Mutating an antibody Fv against a Ralstonia Knr4/Smi1-like protein

The target is a Knr4/Smi1-like domain-containing protein from Ralstonia.

Target sequence: MAPGYVVLWPVDKIADYNSDFEIETYAPGFVAFGGNGGGELLVFDLTGAVFMLPMIGMEPQYARRIAESFQDLAKRFQV

Starting antibody Fv, numbered sequentially along each chain: VH: QVQLQESGPGLVKPSETLSLTCTVSGYSSSGRYYWNWIRQPFGKGLEWMGYISNDGKTRFNPSLKNRVTISRDTSKNQFSLKLSSVTAADTAVYYCARESSEEGMAYWGQGTTVTVSS VL: DIQMTQSPSSLSASVGDRVTITCRASQDIIGLLNWYQQKPGKAPKLLIYYASNLKSGVPSRFSGSGSGTDYTFTISSLQPEDIATYFCQQNMGPRPTFGGGTKLEIK

Modelled complex:
């Protein structure tokens, strides 16, 4: 299922926002790069696959795969 | 249907430990939640004290970090607050609240007043 | 930690007035801001989550907007039952902070 709404973060803010959400602590192995505006983050895993991850009660097992790569995700939002 | 209820002594002496329990009823307390403690001195703003997550991770307000302990008894659907070395400045209404990504802090207890006095 | 500066601290208005309350965050919180209503002697009640989403059952006269560091809460036509203190709360990461509150009274 494709996501309905996505906000991508500026590249120069990604490190700061990952620190603010404490991704290293709550979901090691993921890097956040955006959100859906509804309480979920867009994150990469080590393979480049894309997941939705809840901001509250964040744990790796709650990550839901939504695309095999950013390129695959980008196709769903067609310019 | 989810209900939270604070319980504990309403009066605590200075230098002692304040201890409160939040009992969760209506539905299971499991899921993707943070279980928060928030306090409010009379006529003042809300101060977040800390939370415990489902897997036992805790976070505390830095201004209180040396005095706050939050714990969870999963078998009783309860979580508890301990605040050590209390002073009159700790007199407040204490709330527990469930937080989720979908709803924020939508479920609060009714609050319990704790007075710190000799 | 993220500081939330809420203004005004108190406000008097007449029934039917449009009321506006603002919160400013010490850093970009990317729309992750909630608004609560607290009546005397009661726990806070969530009205708006993630800047602009109205919680189910909340009257449509309440609304929120904003982005970045600046957020606004509006009551389009003040009603007598809206007497309360209103708080914002940032939801950026695991450590929330609240604004200082705005006490709203009827003239």
């Amino acid at each position: 299922m494709a996501p309905g709404y996505v906000v991508l973060w500026p590249v120069d803010k990604i490190a700061d926002y990952n620190s603010d959400f404490e991704i290293e602590t709550y979901a090691p192995g993921f890097v956040a790069f955006g959100g859906n505006g509804g309480g979920e983050l867009l994150v990469f895993d080590l393979t480049g696959a894309v997941f939705m991850l809840p901001m509250i009660g964040m744990e790796p097992q709650y990550a839901r795969r939504i695309a095999e790569s950013f390129q695959d995700l980008a196709k769903r939002f067609q310019v | 249907q989810v209900q939270l209820q604070e319980s504990g002594p309403g009066l605590v002496k200075p230098s002692e430990t304040l201890s409160l329990t939040c009992t969760v009823s209506g539905y299971s307390s499991s899921g993707r939640y943070y279980w928060n403690w928030i306090r409010q001195p009379f006529g003042k703003g809300l101060e977040w004290m800390g939370y415990i997550s489902n897997d036992g991770k805790t976070r505390f307000n830095p201004s209180l970090k040396n005095r706050v302990t939050i714990s969870r008894d999963t078998s009783k659907n309860q979580f508890s607050l301990k605040l050590s070395s209390v002073t009159a400045a700790d007199t407040a209404v204490y709330y527990c609240a469930r937080e989720s990504s979908e709803e924020g802090m939508a479920y609060w207890g009714q609050g319990t007043t704790v007075t710190v006095s000799s | 930690d993220i500081q939330m500066t809420q203004s005004p601290s108190s406000l008097s208005a007449s029934v039917g007035d449009r009321v506006t309350i603002t919160c400013r965050a010490s850093q970009d919180i990317i729309g992750l801001l909630n608004w609560y209503q607290q009546k005397p002697g009661k726990a806070p009640k969530l009205l708006i989550y993630y800047a602009s989403n109205l919680k189910s059952g909340v009257p449509s006269r309440f609304s929120g907007s904003g982005s970045g560091t600046d957020y606004t809460f509006t009551i389009s036509s003040l009603q007598p039952e809206d007497i309360a203190t209103y708080f914002c709360q940032q939801n950026m990461g695991p450590r929330p902070t609240f604004g200082g509150g705005t006490k709203l009274e009827i003239k």

All structures and outcomes here are computed predictions, untested by experiment.

The first mutant, light G93R in CDR-L3, performs about the same in silico as the starting design, which remains the template. The glycine only grazes target D20 and F21. Arginine rests against target F21, and heavy R32 picks up target G57, but the added contact brings no clear benefit.

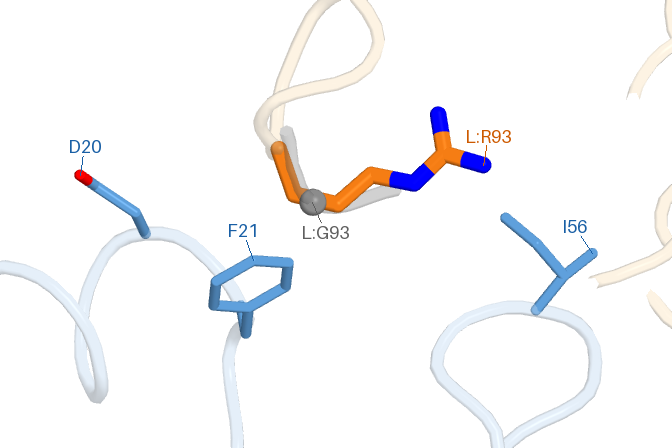
Light G93R near target D20, F21 and I56, with the old side chain gray, the new one orange and target residues blue. In every panel, a dashed line is a polar contact in that particular model; the discussion ignores those that don't recur across predictions.

Heavy N54S, in CDR-H2, underperforms the template. Neither side chain holds a steady target contact, so the effect is probably indirect. New hydrogen bonds form to target Y62 and the M58 backbone, but heavy Y51 loses its hydrogen bond to target Y26, and heavy R59 its salt bridge with target E22.

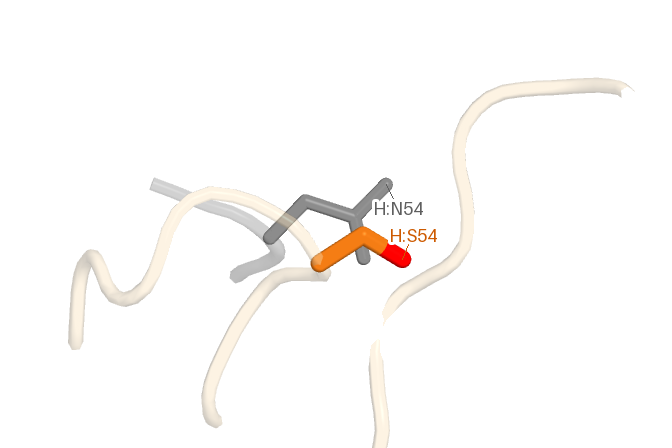
Heavy N54S, with the old binder overlaid on the new pose and no target residue close enough to draw.

Light P94V, in CDR-L3, underperforms by a wide margin. The proline lies against target F21, E22 and Y26, whereas the valine mutant cannot be placed reliably on the target. Valine is also nonpolar, so its branched shape may be what suits this site poorly.

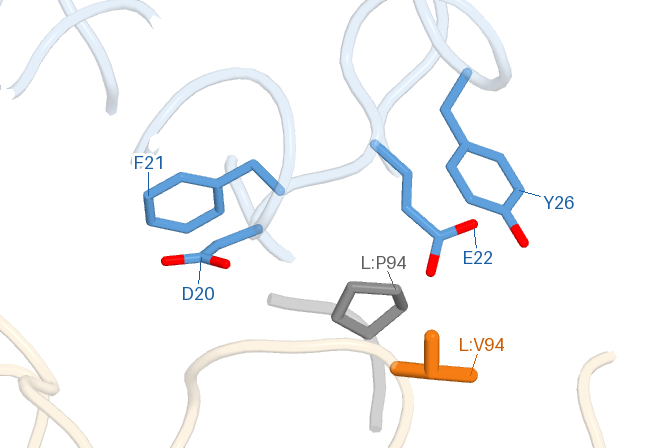
Light P94V beside target D20, F21, E22 and Y26.

With light G93F, the design falls far behind the template in silico. The glycine's faint contact with target D20 and F21 gives way to an uncertain binding mode. Since arginine is tolerated, the trouble may be the rigid ring more than size alone.

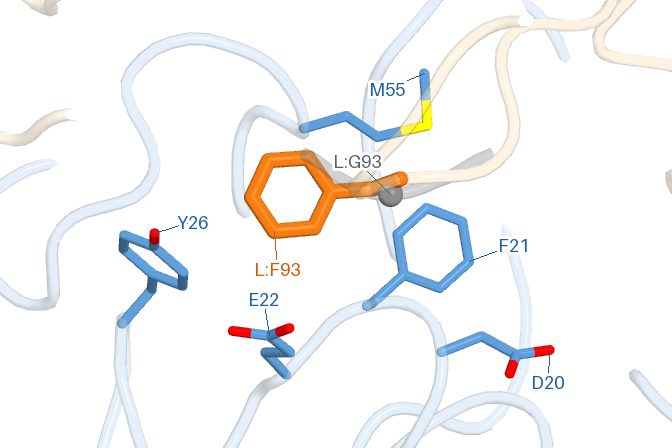
Light G93F among target D20, F21, E22, Y26 and M55.

Heavy D55G, in CDR-H2, roughly ties with the template and is not kept. The aspartate presses against target E59, a like charge, while glycine hardly reaches it. Any relief from repulsion may be offset by lost contact.

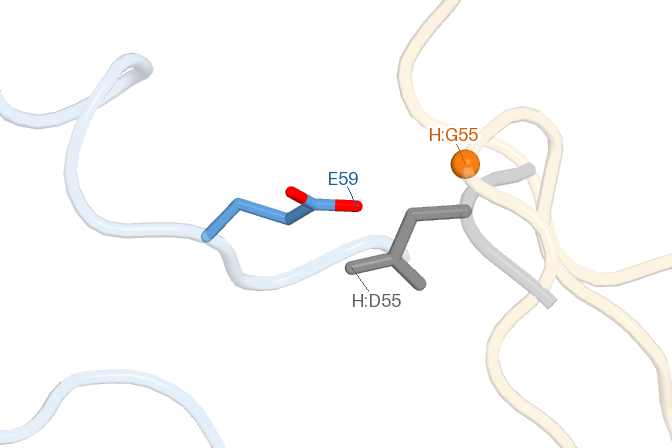
Heavy D55G next to target E59.

Light G93D underperforms in silico. The aspartate brushes target D20 but no longer F21, and light Y50 loses contact with target M55. An acid beside target D20 is plausibly less welcome than the positively charged arginine.

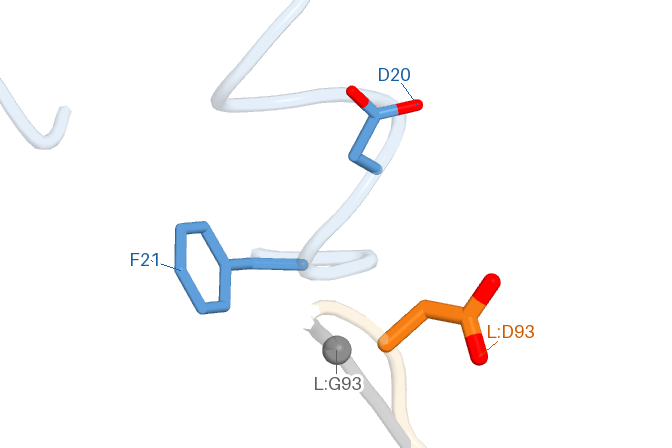
Light G93D with target D20 and F21.

Heavy N54D + light I30T + light L32V + light G93E underperforms badly, with no dependable placement. In the template's CDR-L1, light I30 covers target W9, Y17 and F21, and light L32 meets target F21 and M55. Smaller side chains may leave this hydrophobic patch poorly covered, and light 93 again receives an acid. Heavy N54 has no steady contact to lose, but no mutation can be singled out or cleared.

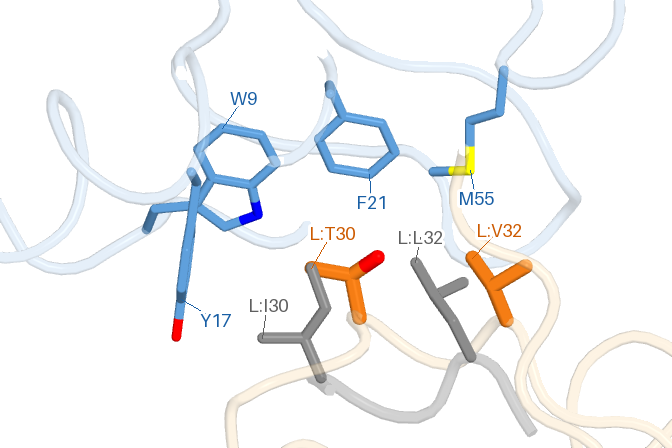
Light I30T and L32V facing target W9, Y17, F21 and M55.

Heavy G31Y + S101G, in CDR-H1 and CDR-H3, also greatly underperforms. Heavy G31 only skims target Y62, but heavy S101 hydrogen bonds to the backbone of target G39, M55 and I56. The mutant has no trustworthy pose, and either the added ring or the missing hydroxyl could be responsible.

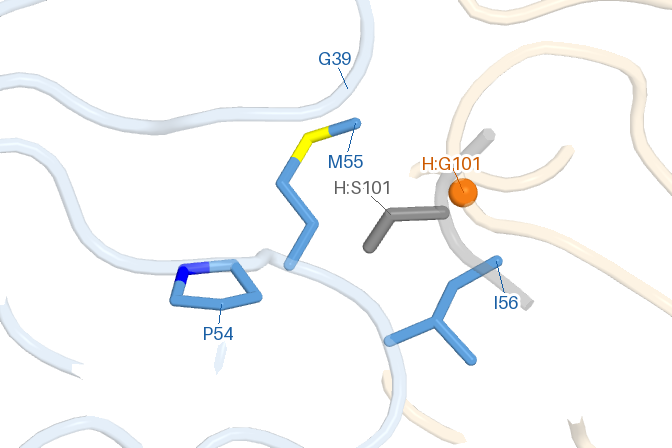
Heavy S101G beside target G39, P54, M55 and I56.

Pairing heavy S100N + light P94E gives a mutant far below the template in silico. Heavy S100 has only a glancing contact with target I56, while light P94 sits against target F21, E22 and Y26. Glutamate might be repelled by target E22, though the new complex is too uncertain to confirm this.

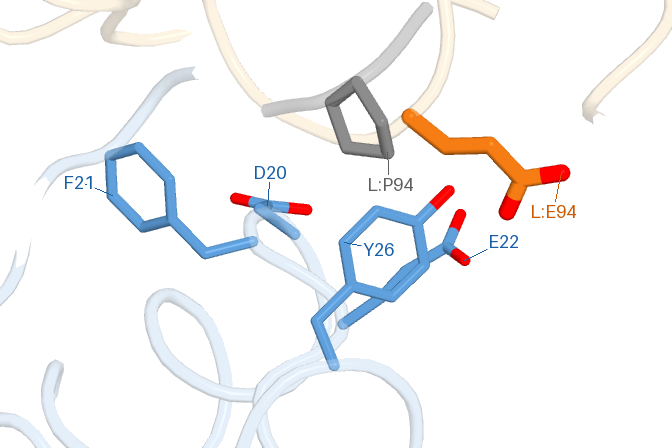
Light P94E overlaid on the template's pose, near target D20, F21, E22 and Y26.

Heavy K57T, in CDR-H2, underperforms severely. The lysine scarcely reaches target Y26, yet with threonine no convincing pose emerges. The contacts do not explain so large a drop.

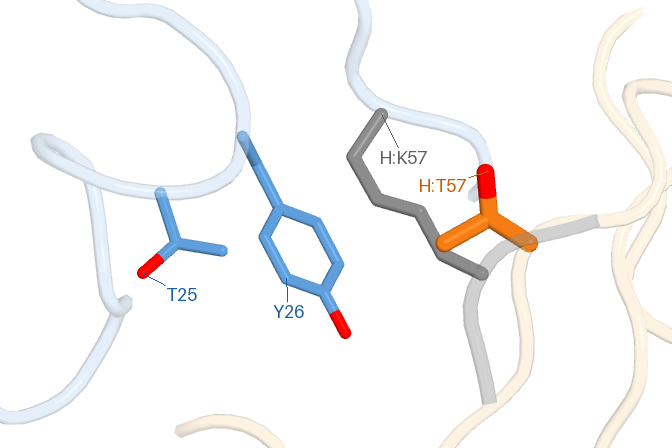
Heavy K57T overlaid on the template's pose, near target T25 and Y26.

Heavy D55E + light P94Q outperforms in silico and becomes the new template. The longer acid at heavy 55 trades its close approach to target E59 for a hydrogen bond to target Y62. Light Q94 keeps the proline's contact with target Y26, gives up F21 and E22, and hydrogen bonds to the backbone of target M55, which a valine side chain cannot do.

The neighbors rearrange too. Heavy Y51 and R59 lose their hydrogen bonds to target Y26, and heavy R59 leaves target E22 to lie against target G57 and bond to the M58 backbone. The new hydrogen bonds plausibly help, but the credit belongs to the pair of mutations.

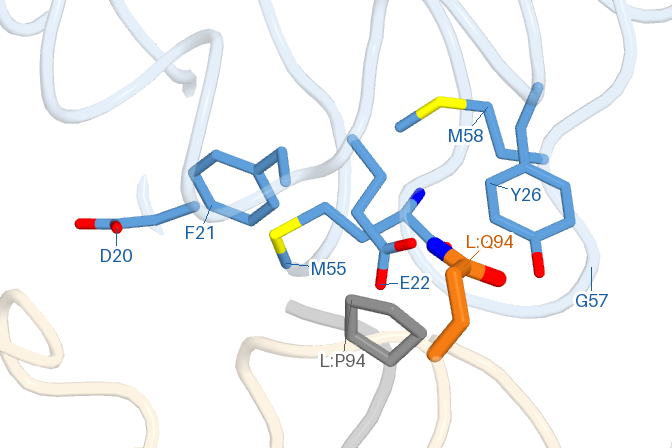
Light P94Q surrounded by target F21, E22, Y26, M55, G57 and M58.

Heavy Y34E + heavy R59F + heavy S101F + light R95N underperforms this template drastically and cannot be positioned with confidence. It removes the heavy Y34 ring from target I56 and G57, the heavy R59 bond to the target M58 backbone, and the light R95 salt bridge with target E22. It also adds bulk at heavy 101, where the serine now only grazes the target. Any of these could contribute.

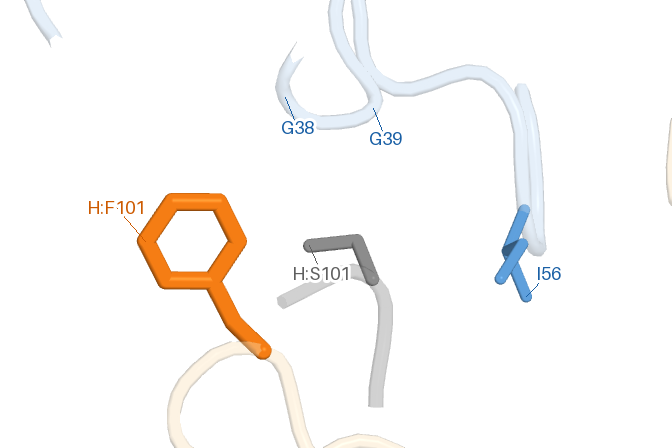
Heavy S101F overlaid on the template's pose, near target G38, G39 and I56.

Heavy S101I alone comes out about level, so the template stays. Where serine skims target G38, G39 and I56, isoleucine settles against target E40, P54 and I56. Heavy Y51 also gains a hydrogen bond to the target G57 backbone. A hydrophobic side chain appears to fit here without giving a clear advantage.

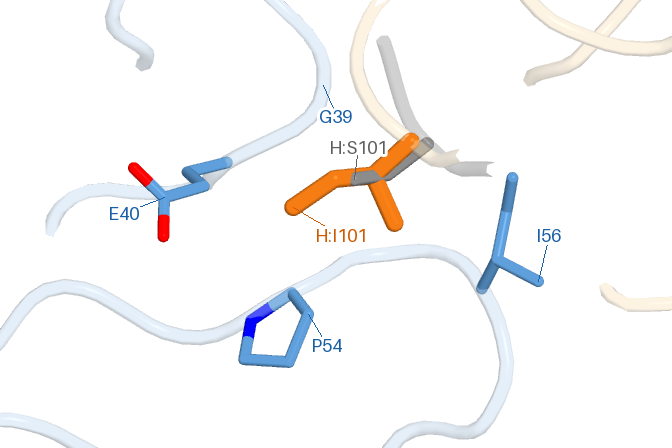
Heavy S101I with target G39, E40, P54 and I56.

Heavy N54D + heavy K57T + heavy S101I + light N91V outperforms the template, and all four mutations are carried forward. Heavy I101 nestles against target G39, P54 and I56, and heavy E55 adds packing against target Y62. Heavy 54 still has no steady contact, heavy 57 draws back from target E59, and light 91 loses its slight touch on target I56.

The contacts leave this gain largely unexplained. Heavy S101I alone is neutral, and heavy K57T is very harmful in the starting design, so these mutations seem to depend on their surroundings.

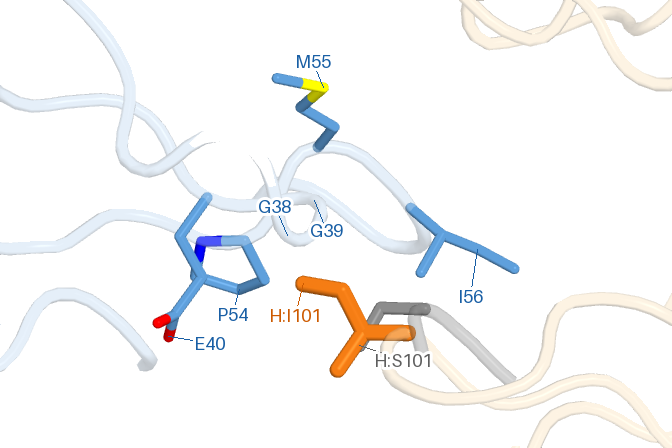
Heavy S101I among target G38, G39, E40, P54, M55 and I56.

Adding heavy G104L in CDR-H3 yields a mutant that outperforms in silico and takes over as the template. Glycine has no steady contact, and leucine just reaches target I56. Elsewhere, light Y50 gains packing against target M55 and light M92 against target Y17, while heavy Y34 loses a hydrogen bond to the target I56 backbone and heavy E55 its packing with target Y62. With so little direct contact, the leucine may act by shaping the loop.

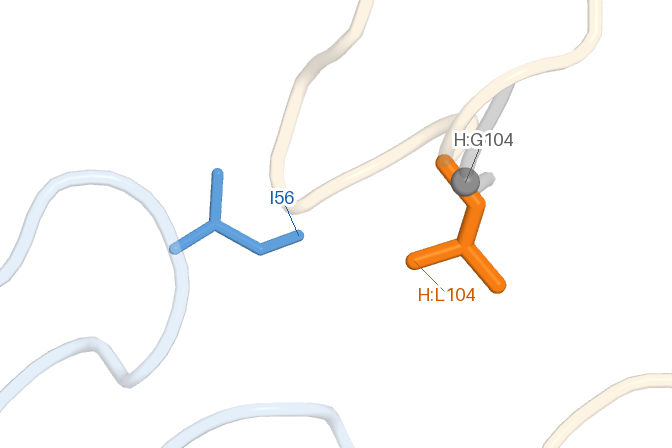
Heavy G104L near target I56.

Heavy R32K + heavy Y51D + heavy R59N + light I30G underperforms by a long way, leaving no reliable pose. Glycine strips away the side chain covering target W9, Y17 and F21, and asparagine may be too short to reach target Y26 and M58 as heavy R59 does. Heavy R32's contact with target Y62 and heavy Y51's faint one with target G57 are also at stake, so the cause cannot be isolated.

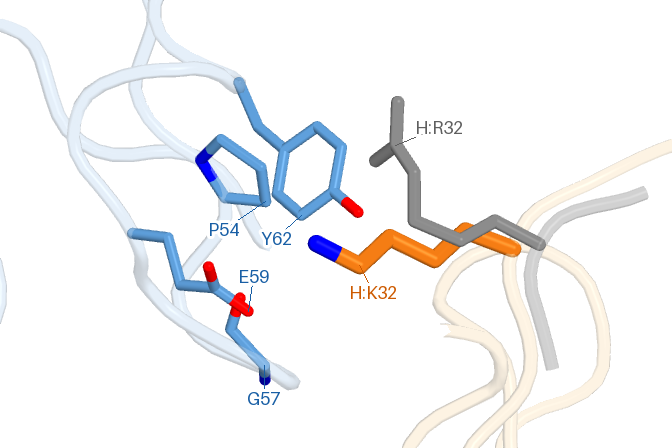
Heavy R32K overlaid on the template's pose, near target P54, G57, E59 and Y62.

The best design carries heavy N54D + D55E + K57T + S101I + G104L and light N91V + P94Q. It far outperforms the starting design in silico, and its interface is predicted with confidence.

Final sequence: VH: QVQLQESGPGLVKPSETLSLTCTVSGYSSSGRYYWNWIRQPFGKGLEWMGYISDEGTTRFNPSLKNRVTISRDTSKNQFSLKLSSVTAADTAVYYCARESIEELMAYWGQGTTVTVSS VL: DIQMTQSPSSLSASVGDRVTITCRASQDIIGLLNWYQQKPGKAPKLLIYYASNLKSGVPSRFSGSGSGTDYTFTISSLQPEDIATYFCQQVMGQRPTFGGGTKLEIK

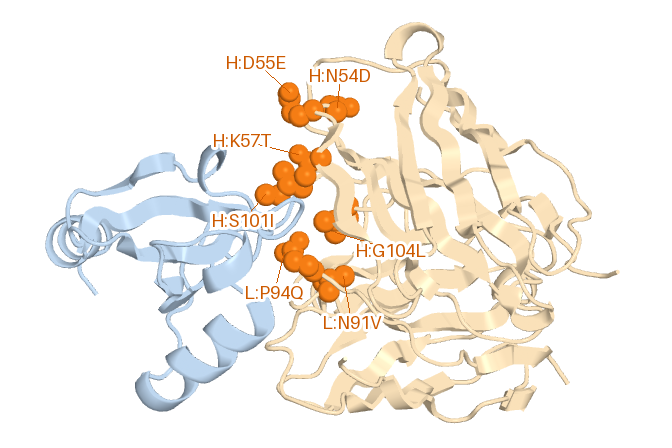
The whole final complex, with the target pale blue, the binder pale orange and side chains that differ from the start as orange spheres.

The predictions favor a binder that covers target W9, Y17, F21 and M55 with hydrophobic side chains, here light I30, L32, Y50 and M92. Polar partners line that patch: light Q27 and D28 hydrogen bond to target D20 and Y17 respectively, and light R95 pairs with target E22. Heavy Y34, E99 and I101 supply a ring and carbon chains to cover target P54, I56 and G57, while heavy R32 lies against target Y62. Long hydrogen bond donors at light Q94 and heavy R59 rest on target Y26 and reach the backbone of target M55 and M58. Most of these roles are read from the modelled structure, and the only gain traced to a single mutation is leucine at heavy 104.

The predictions disfavor aspartate or phenylalanine at light 93, valine at light 94, serine at heavy 54, and combinations that shrink light I30 or replace heavy R59. They also argue against judging a mutation apart from its neighbors, since threonine at heavy 57 fares very poorly alone yet belongs to the best design.